Student: The target is an acyl-CoA thioesterase from Rhodocyclales: MTLLPAVPVEIRELVLPMLANHHGTLFAGQGLQLMAKVAFMAARSLANCEVVMAGASAIDFLSPIPIGHVLTLRGQVVRVGRSSMTVQVTGLSEKAGSPATEVLGGTFEMVAIDADGRPCPIALP

The starting binder is a nanobody of 114 residues: QVQLVESGGGLVQVGGSLRLSCVVSGSDIEDAFMGWYRQAPGKRREMVADITEKGFPLYAGSVKGRFTISRDNAKKTSYLQMNNVKPEDTGVYYCRLDDDGDYWGQGTQVTVSS

Computed backbone of the complex, before any changes:
Amino acid sequence: MTLLPAVPVEIRELVLPMLANHHGTLFAGQGLQLMAKVAFMAARSLANCEVVMAGASAIDFLSPIPIGHVLTLRGQVVRVGRSSMTVQVTGLSEKAGSPATEVLGGTFEMVAIDADGRPCPIALP
Amino acid sequence: QVQLVESGGGLVQVGGSLRLSCVVSGSDIEDAFMGWYRQAPGKRREMVADITEKGFPLYAGSVKGRFTISRDNAKKTSYLQMNNVKPEDTGVYYCRLDDDGDYWGQGTQVTVSS
């Protein structure tokens, strides 16, 4: 098990009506976009290069996320290769007075690239 | 002692397909980046495709959706499958290996004719 140098990245989003479907819950596509953003930020914080998403897997939408909930997404780099990184993302939903519950997650493969679009080696301290 | 030998180049008609191969000797390629680059007459050598040590492909915008890079580490070989070729794909195609050093093949000519 390799020690990972990166601190987890978090973002928080209030689910507003403009982000919701006609049933009053967050569009799955918006949830996916937020997960991808967190994965990008986590990978970029580790690499000395620009990063791109090479793939995503194990994308789960476990529960609807109602308008008025706060969605907290956490991205953690869990594997580092020469130019690639695996980021696990989890999302918790909460409303005032209630415990946060896990409502979405996914695994994202990120690749470091240089200015020419070539793979960029990741140096670990 | 690292050597890269391209093969599979030649004449191909517009809309046709061609597969390039690059065999590496003198190196264990498991941790290397591999790539394909091309140079048309009077132009700079440009990246066509790269593939990471984990097998994630990266493509130039001009070839995305038409070309596929792959690797077979057991055979120490990189492949470039060229589909739906266009006249602007004409040029010399070079294999690249990037590990502790930066190595290039001799190049193979691809000519797209109408």

What does the site on the target look like?

Tutor: Its strands contribute V52, A54, R79, V80, S84, M85, T86, E109 and V111, and its loops add G81, R82, S83, I113, G117, R118, P119 and P121. It thus mixes nonpolar surface with serines and charged residues, mostly arginines. Numbering runs sequentially along each chain, with no antibody scheme. Every structure and binding outcome here is computed, and none comes from a measurement.

Student: Say we engineer D28T+E30D into the binder's CDR1. Gain, loss, or no real change in binding?

Tutor: A predicted loss. One mutation removes a negative charge and the other shortens an acidic side chain. Neither the starting binder nor this design can be placed reliably on the target, so there are no contacts to explain the decline.

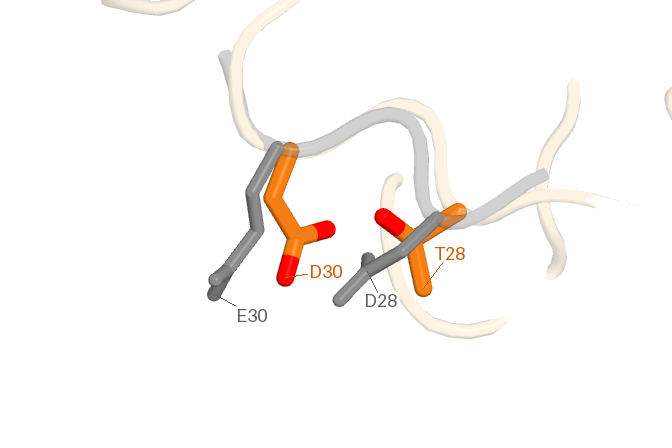
D28T+E30D, with no target residue near enough to draw; close-ups show old side chains in gray, new ones in orange and target residues in blue. Dashes in these pictures mark polar contacts in a single prediction; some don't hold up in repeat predictions, and the text doesn't count them.

Student: How would F33Y+D50Y+E53V change the starting binder's engagement with the target?

Tutor: It weakens the modelled engagement. Position 33 in CDR1 gains a hydroxyl, while CDR2 trades two acids for an aromatic ring and a small branched side chain. The binding mode remains uncertain, and no single mutation can be blamed.

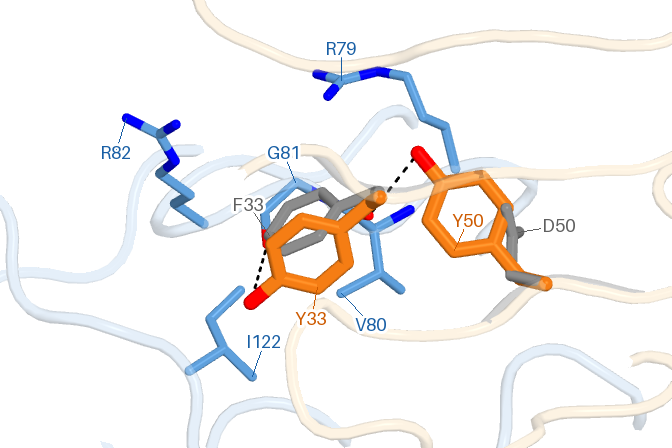
F33Y and D50Y, with target R79, V80, G81, R82 and I122.

Student: Tell me whether F33W+K54T+P57T affects how the binder binds.

Tutor: It seems to: predicted binding is weaker than at the start. The ring at 33 grows, and CDR2 loses both a positive charge and a proline that constrains its backbone. Without a dependable placement, the cause stays open.

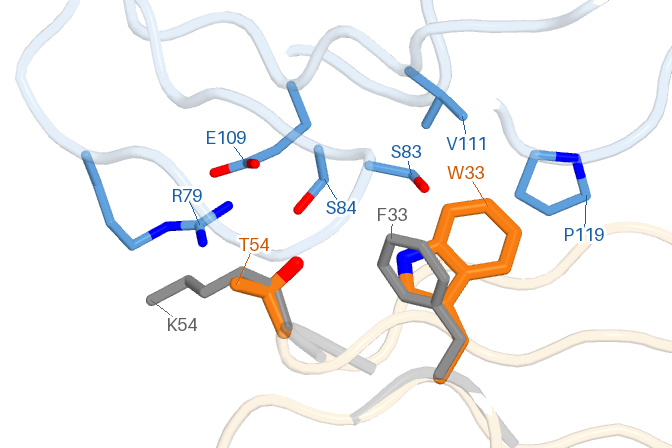
F33W and K54T, with target R79, S83, S84, E109, V111 and P119.

Student: If you tried E53G+K54S+L58I, what would you anticipate?

Tutor: A decline in computed binding from the start. Two long, charged CDR2 side chains give way to glycine and serine, and the branch at 58 moves nearer the backbone. Again, no trustworthy contacts account for the result.

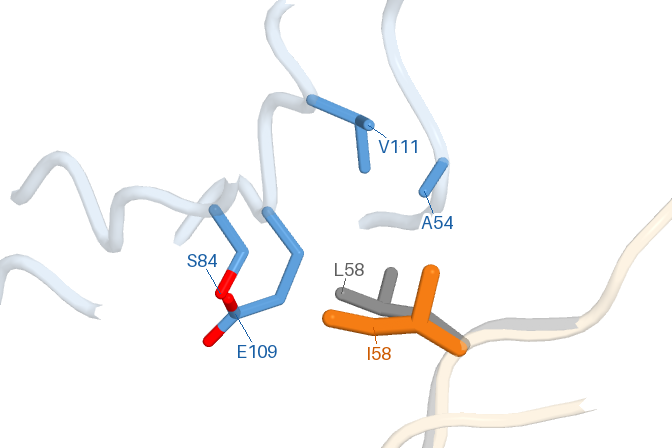
L58I, with target A54, S84, E109 and V111.

Student: Does F33E+E53G+G55S undermine whatever the starting binder has to offer?

Tutor: Yes, it is predicted to bind less well. An acid replaces the ring at 33, while CDR2 gains a glycine at 53 and loses one at 55, which could alter how the loop bends. No clear binding mode emerges to confirm that, and the start remains the best design so far.

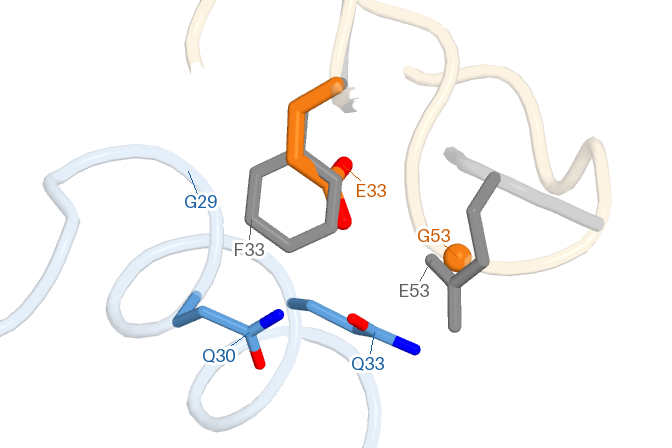
F33E and E53G, with target G29, Q30 and Q33.

Student: Say we make A32G alone. Gain, loss, or no real change?

Tutor: A predicted gain, and the binder now settles into a well-defined position. Its G32 only grazes target R82, so direct contact explains little. Removing the methyl may relieve crowding or let CDR1 adopt a more suitable shape. Next door, binder F33 rests against target R82, S83, P119, C120 and P121. A32G is carried forward as the best design so far.

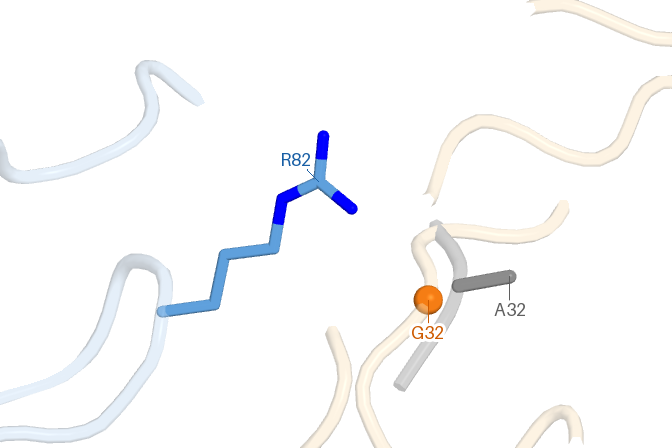
A32G, with target R82.

Student: How would adding D100L in CDR3 change engagement?

Tutor: It weakens predicted engagement. Binder D100 makes only glancing contact with target R82, yet with leucine the placement becomes uncertain. Charges act over a distance, so an acid near this arginine-rich site may help even without a salt bridge.

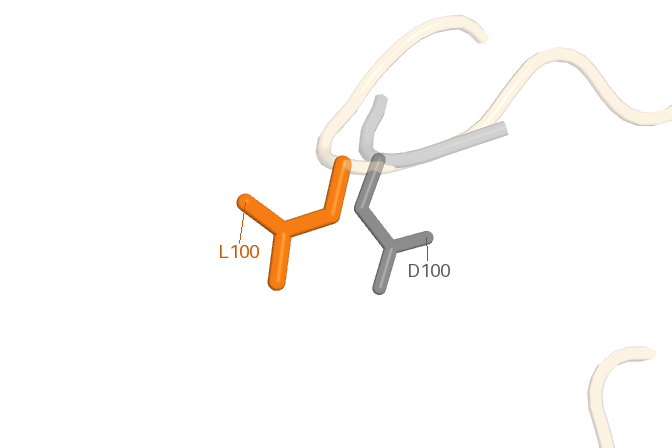
D100L, with no target residue near enough to draw.

Student: Tell me whether E30D+F33W affects binding.

Tutor: It seems to: modelled binding weakens sharply, and the defined placement is lost. Binder E30 has no consistent partner, whereas F33 fits against target R82, S83 and the stretch from P119 to P121. Tryptophan may be too bulky for that space, although the two mutations are not separated here.

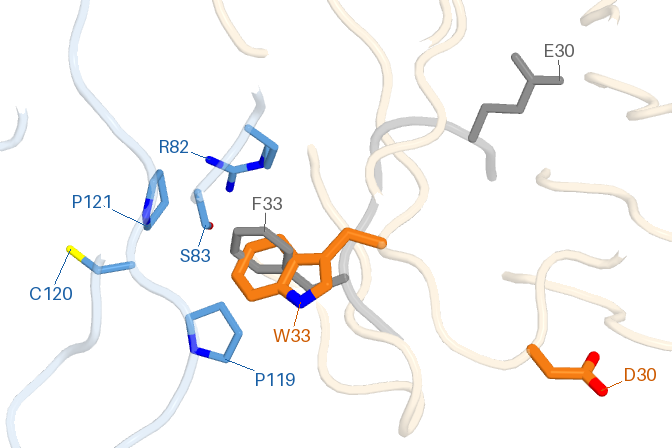
E30D+F33W, with target R82, S83, P119, C120 and P121.

Student: What would you anticipate from L58I as the only addition?

Tutor: A steep predicted decline. Binder L58 lies against target I113 and P119, and with isoleucine the complex has no reliable arrangement. The two side chains are equal in size and both nonpolar, so shape is the likely issue. Isoleucine branches right beside the backbone and may meet this surface poorly.

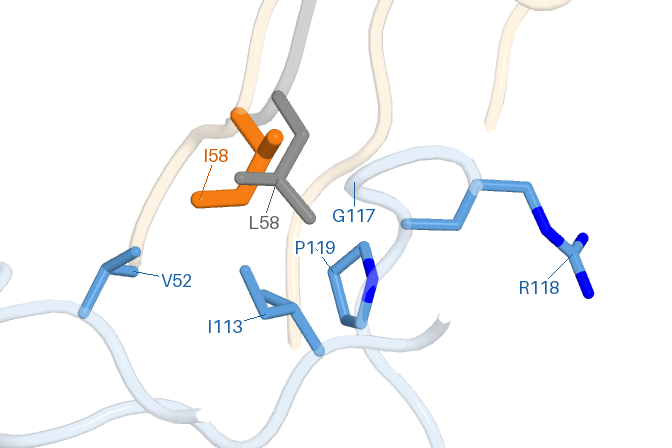
L58I, with target V52, I113, G117, R118 and P119.

Student: Does T52D+R96A+D98Y undermine what the best design so far does well?

Tutor: Yes, severely, according to the prediction. Beforehand, binder T52 touches target P119, and binder D98 holds target R82 through a salt bridge and a backbone hydrogen bond. The mutations put a charge by the proline and remove the bridging acid. R96A might ease repulsion from target R118, but the combination leaves no clear binding mode.

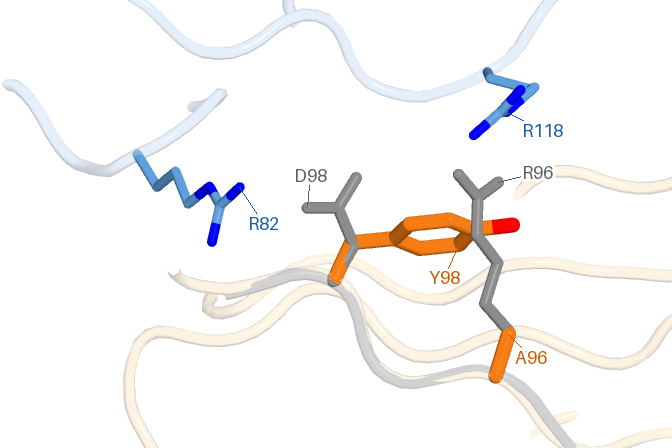
R96A and D98Y, overlaid on the earlier design's pose, with target R82 and R118.

Student: Say we engineer R96Q+D98N. Gain, loss, or no real change?

Tutor: A loss in expected binding, with the placement in doubt again. Both charged residues become neutral amides, removing the like-charge pairing with target R118 along with the salt bridge to target R82. The bridge may matter in this setting, or binder R96 may support its own loop. The pair cannot tell us which.

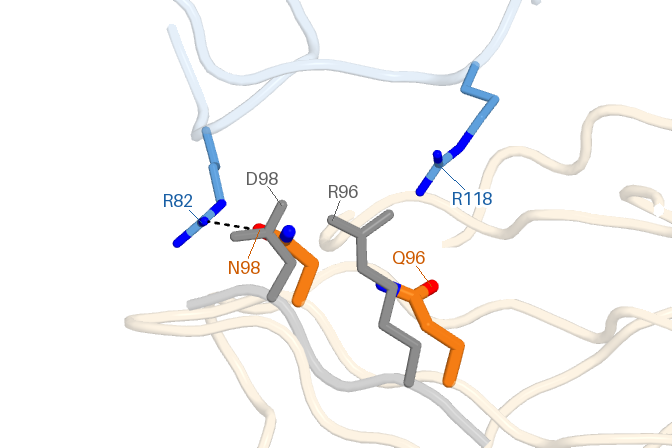
R96Q+D98N, with target R82 and R118.

Student: How would D50E+L58I change engagement?

Tutor: It greatly weakens computed engagement. Binder D50 and L58 both lean on target P119, and no dependable contacts remain once they change. L58I alone already causes a large drop, so we learn little about the longer acid at 50.

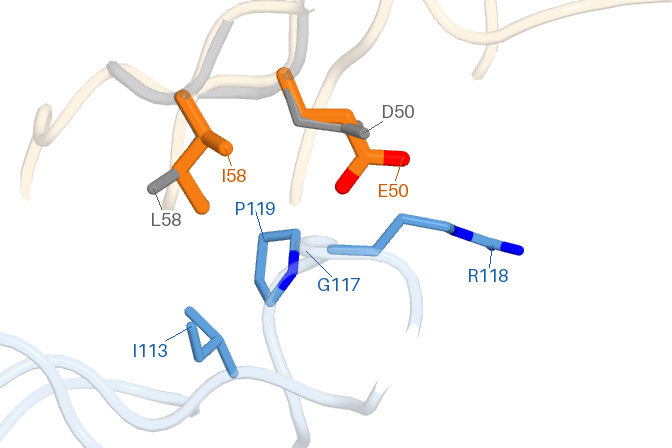
D50E+L58I, overlaid on the earlier design's pose, with target I113, G117, R118 and P119.

Student: Tell me whether D50S by itself affects binding.

Tutor: It seems to: predicted binding falls a long way. Binder D50 sits against target P119, and the serine version finds no settled position. Serine is shorter and neutral, so it may give up both that fit and an attraction to the neighbouring target R118.

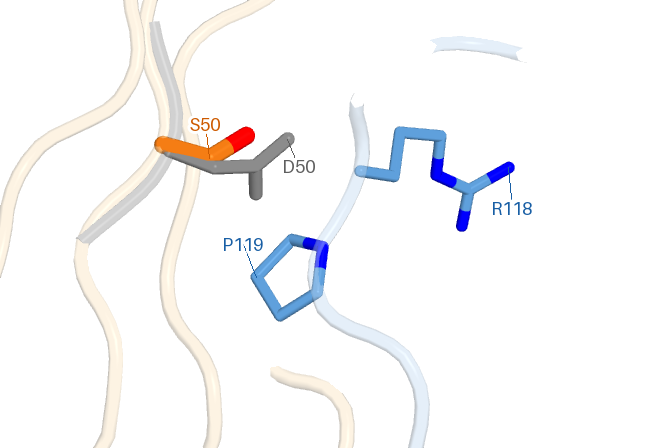
D50S, overlaid on the earlier design's pose, with target R118 and P119.

Student: If you tried D31K+F33I+F56L, what would you anticipate?

Tutor: A large decline in modelled binding, with no reliable placement. Binder D31 brushes target R82, where a lysine could be repelled. The other mutations remove the ring at 33, beside target P119 and P121, and the ring at 56, which covers target A54 and V111. Any of these changes could contribute.

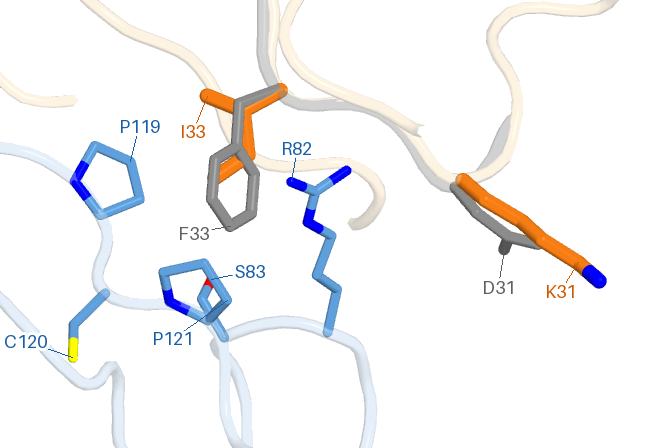
D31K and F33I, overlaid on the earlier design's pose, with target R82, S83, P119, C120 and P121.

Student: Does K54F+D98N undermine what the best design so far does well?

Tutor: No, it builds on it, with a large predicted gain. Binder K54 sits near the like charge of target R79, while F54 lies against R79 and G81. Replacing repulsion with a ring that can rest along an arginine plausibly helps, though the mutations come together. Binder N98 gives up the salt bridge and backbone hydrogen bond to target R82 and only skims R82 and P121.

The binder also shifts. Its R45 gains a backbone hydrogen bond to target R118, its M47 reaches target P119, and its T52 moves from target P119 to S84. Binder Y37 loses a hydrogen bond to target R118, and binder F56 leaves target A54. The best design so far is now A32G+K54F+D98N.

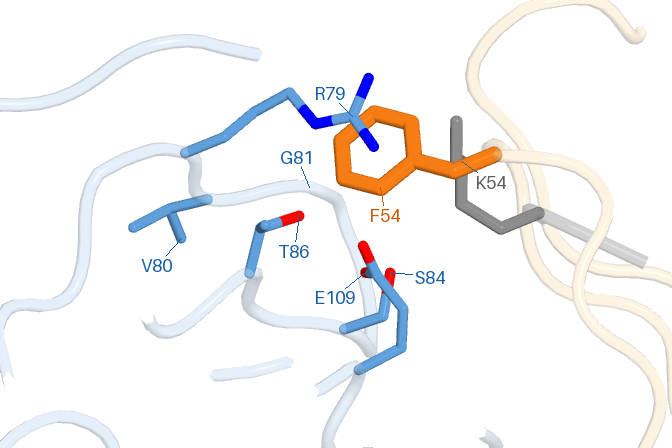
K54F, with target R79, V80, G81, S84, T86 and E109.

Student: Say we engineer F33I+L58F+N98D into that. Gain, loss, or no real change?

Tutor: A predicted gain. Restoring binder D98 brings back the salt bridge and backbone hydrogen bond to target R82. Binder I33 keeps target R82, S83 and P119 but lets go of C120 and P121. Binder L58, which touches target V52, A54 and V111 after the shift, becomes a ring spanning V52, V111 and P119, a nonpolar patch that should suit it.

Around target R118, binder Y37 regains its hydrogen bond, D50 forms a salt bridge and M47 moves over from target P119. Binder R45 loses its bond to that arginine, and binder T52 no longer nestles against target S84. The credit cannot be divided, and all three mutations go forward.

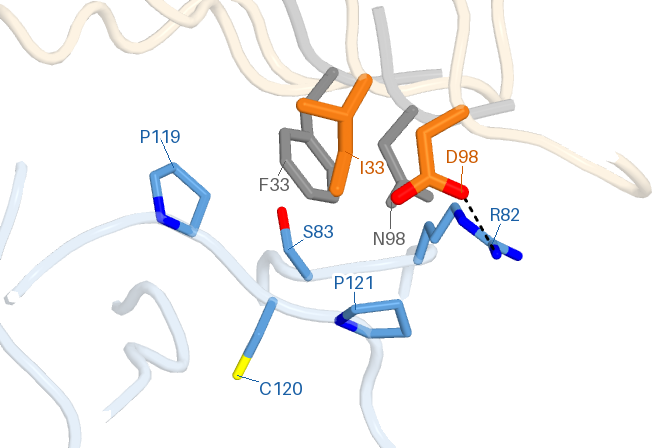
F33I and N98D, with target R82, S83, P119, C120 and P121.

Student: How would G32Q+I33E+F54N change engagement?

Tutor: It weakens predicted engagement drastically, leaving the placement unresolved. Glutamine adds bulk where binder G32 just reaches target R82, and glutamate puts a charge where binder I33 meets target P119. Asparagine removes the ring that by now covers target R79, G81, S84 and M85. Each is a plausible cost, but none is isolated.

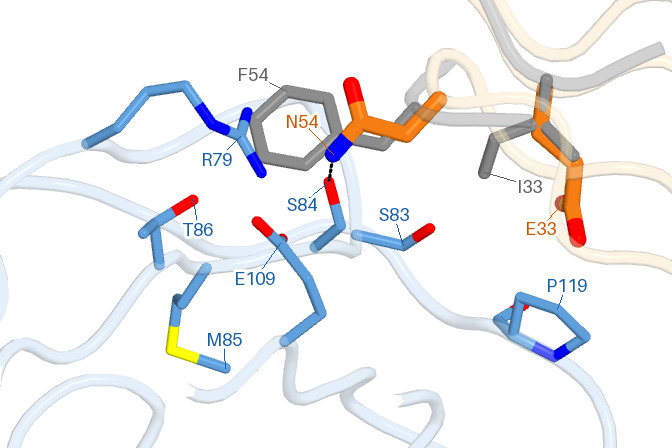
I33E and F54N, with target R79, S83, S84, M85, T86, E109 and P119.

Student: Tell me whether E53L affects binding.

Tutor: It seems to: computed binding is far weaker. Binder E53 tucks against the target's G81 to S83 loop, hydrogen bonding to the backbone of R82, S83 and S84 and to both serine side chains. Leucine's side chain can make none of those bonds, which probably explains why the binder loses its defined position.

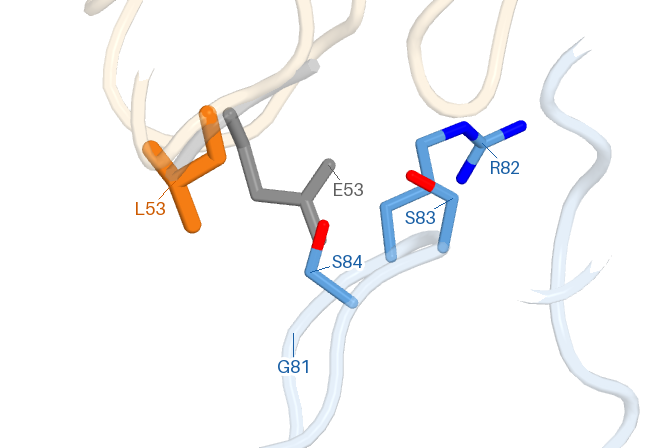
E53L, overlaid on the earlier design's pose, with target G81, R82, S83 and S84.

Student: Which design is best overall?

Tutor: The one carrying A32G+F33I+K54F+L58F, with D98 back as it began. It is predicted to bind far better than the start, through a confidently modelled interface. Its sequence is: QVQLVESGGGLVQVGGSLRLSCVVSGSDIEDGIMGWYRQAPGKRREMVADITEFGFPFYAGSVKGRFTISRDNAKKTSYLQMNNVKPEDTGVYYCRLDDDGDYWGQGTQVTVSS

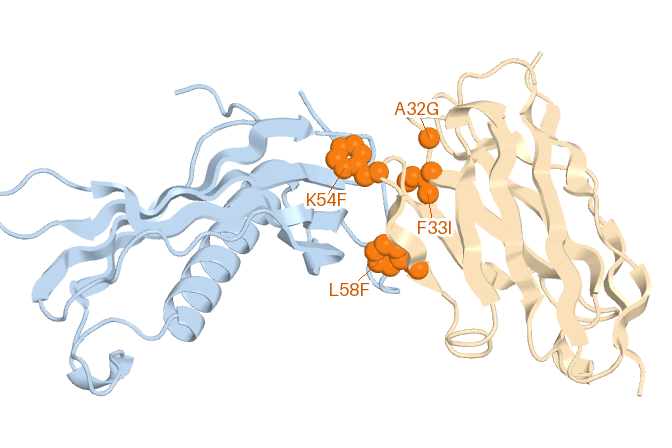
The whole final complex, with the target in pale blue, the binder in pale orange and side chains that differ from the start as orange spheres.

Student: So what does this target want from a binder?

Tutor: The predictions favor an interface built mainly on CDR2, with a polar anchor among aromatic rings. Binder E53 bonds to target R82 through S84, and binder T52 adds a hydrogen bond to that same S84. Binder F54 covers the surface by target R79, while binder F56 and F58 share the nonpolar patch around target V111.

They also favor acids facing the target's arginines: binder D98 at R82, with a backbone hydrogen bond from binder D99, and binder D50 at R118, supported by framework Y37 and M47. The D98 bridge is not indispensable, since one improved design lacks it. In CDR1, they favor glycine at 32 and accept phenylalanine or isoleucine at 33.

Single mutations give the clearest evidence on what to avoid: leucine for the acid at 53 or 100, serine for the acid at 50, and isoleucine at 58. Tryptophan or glutamate at 33 and lysine at 31 or 54 also look unfavorable in the predictions, though that rests on designs with several changes at once.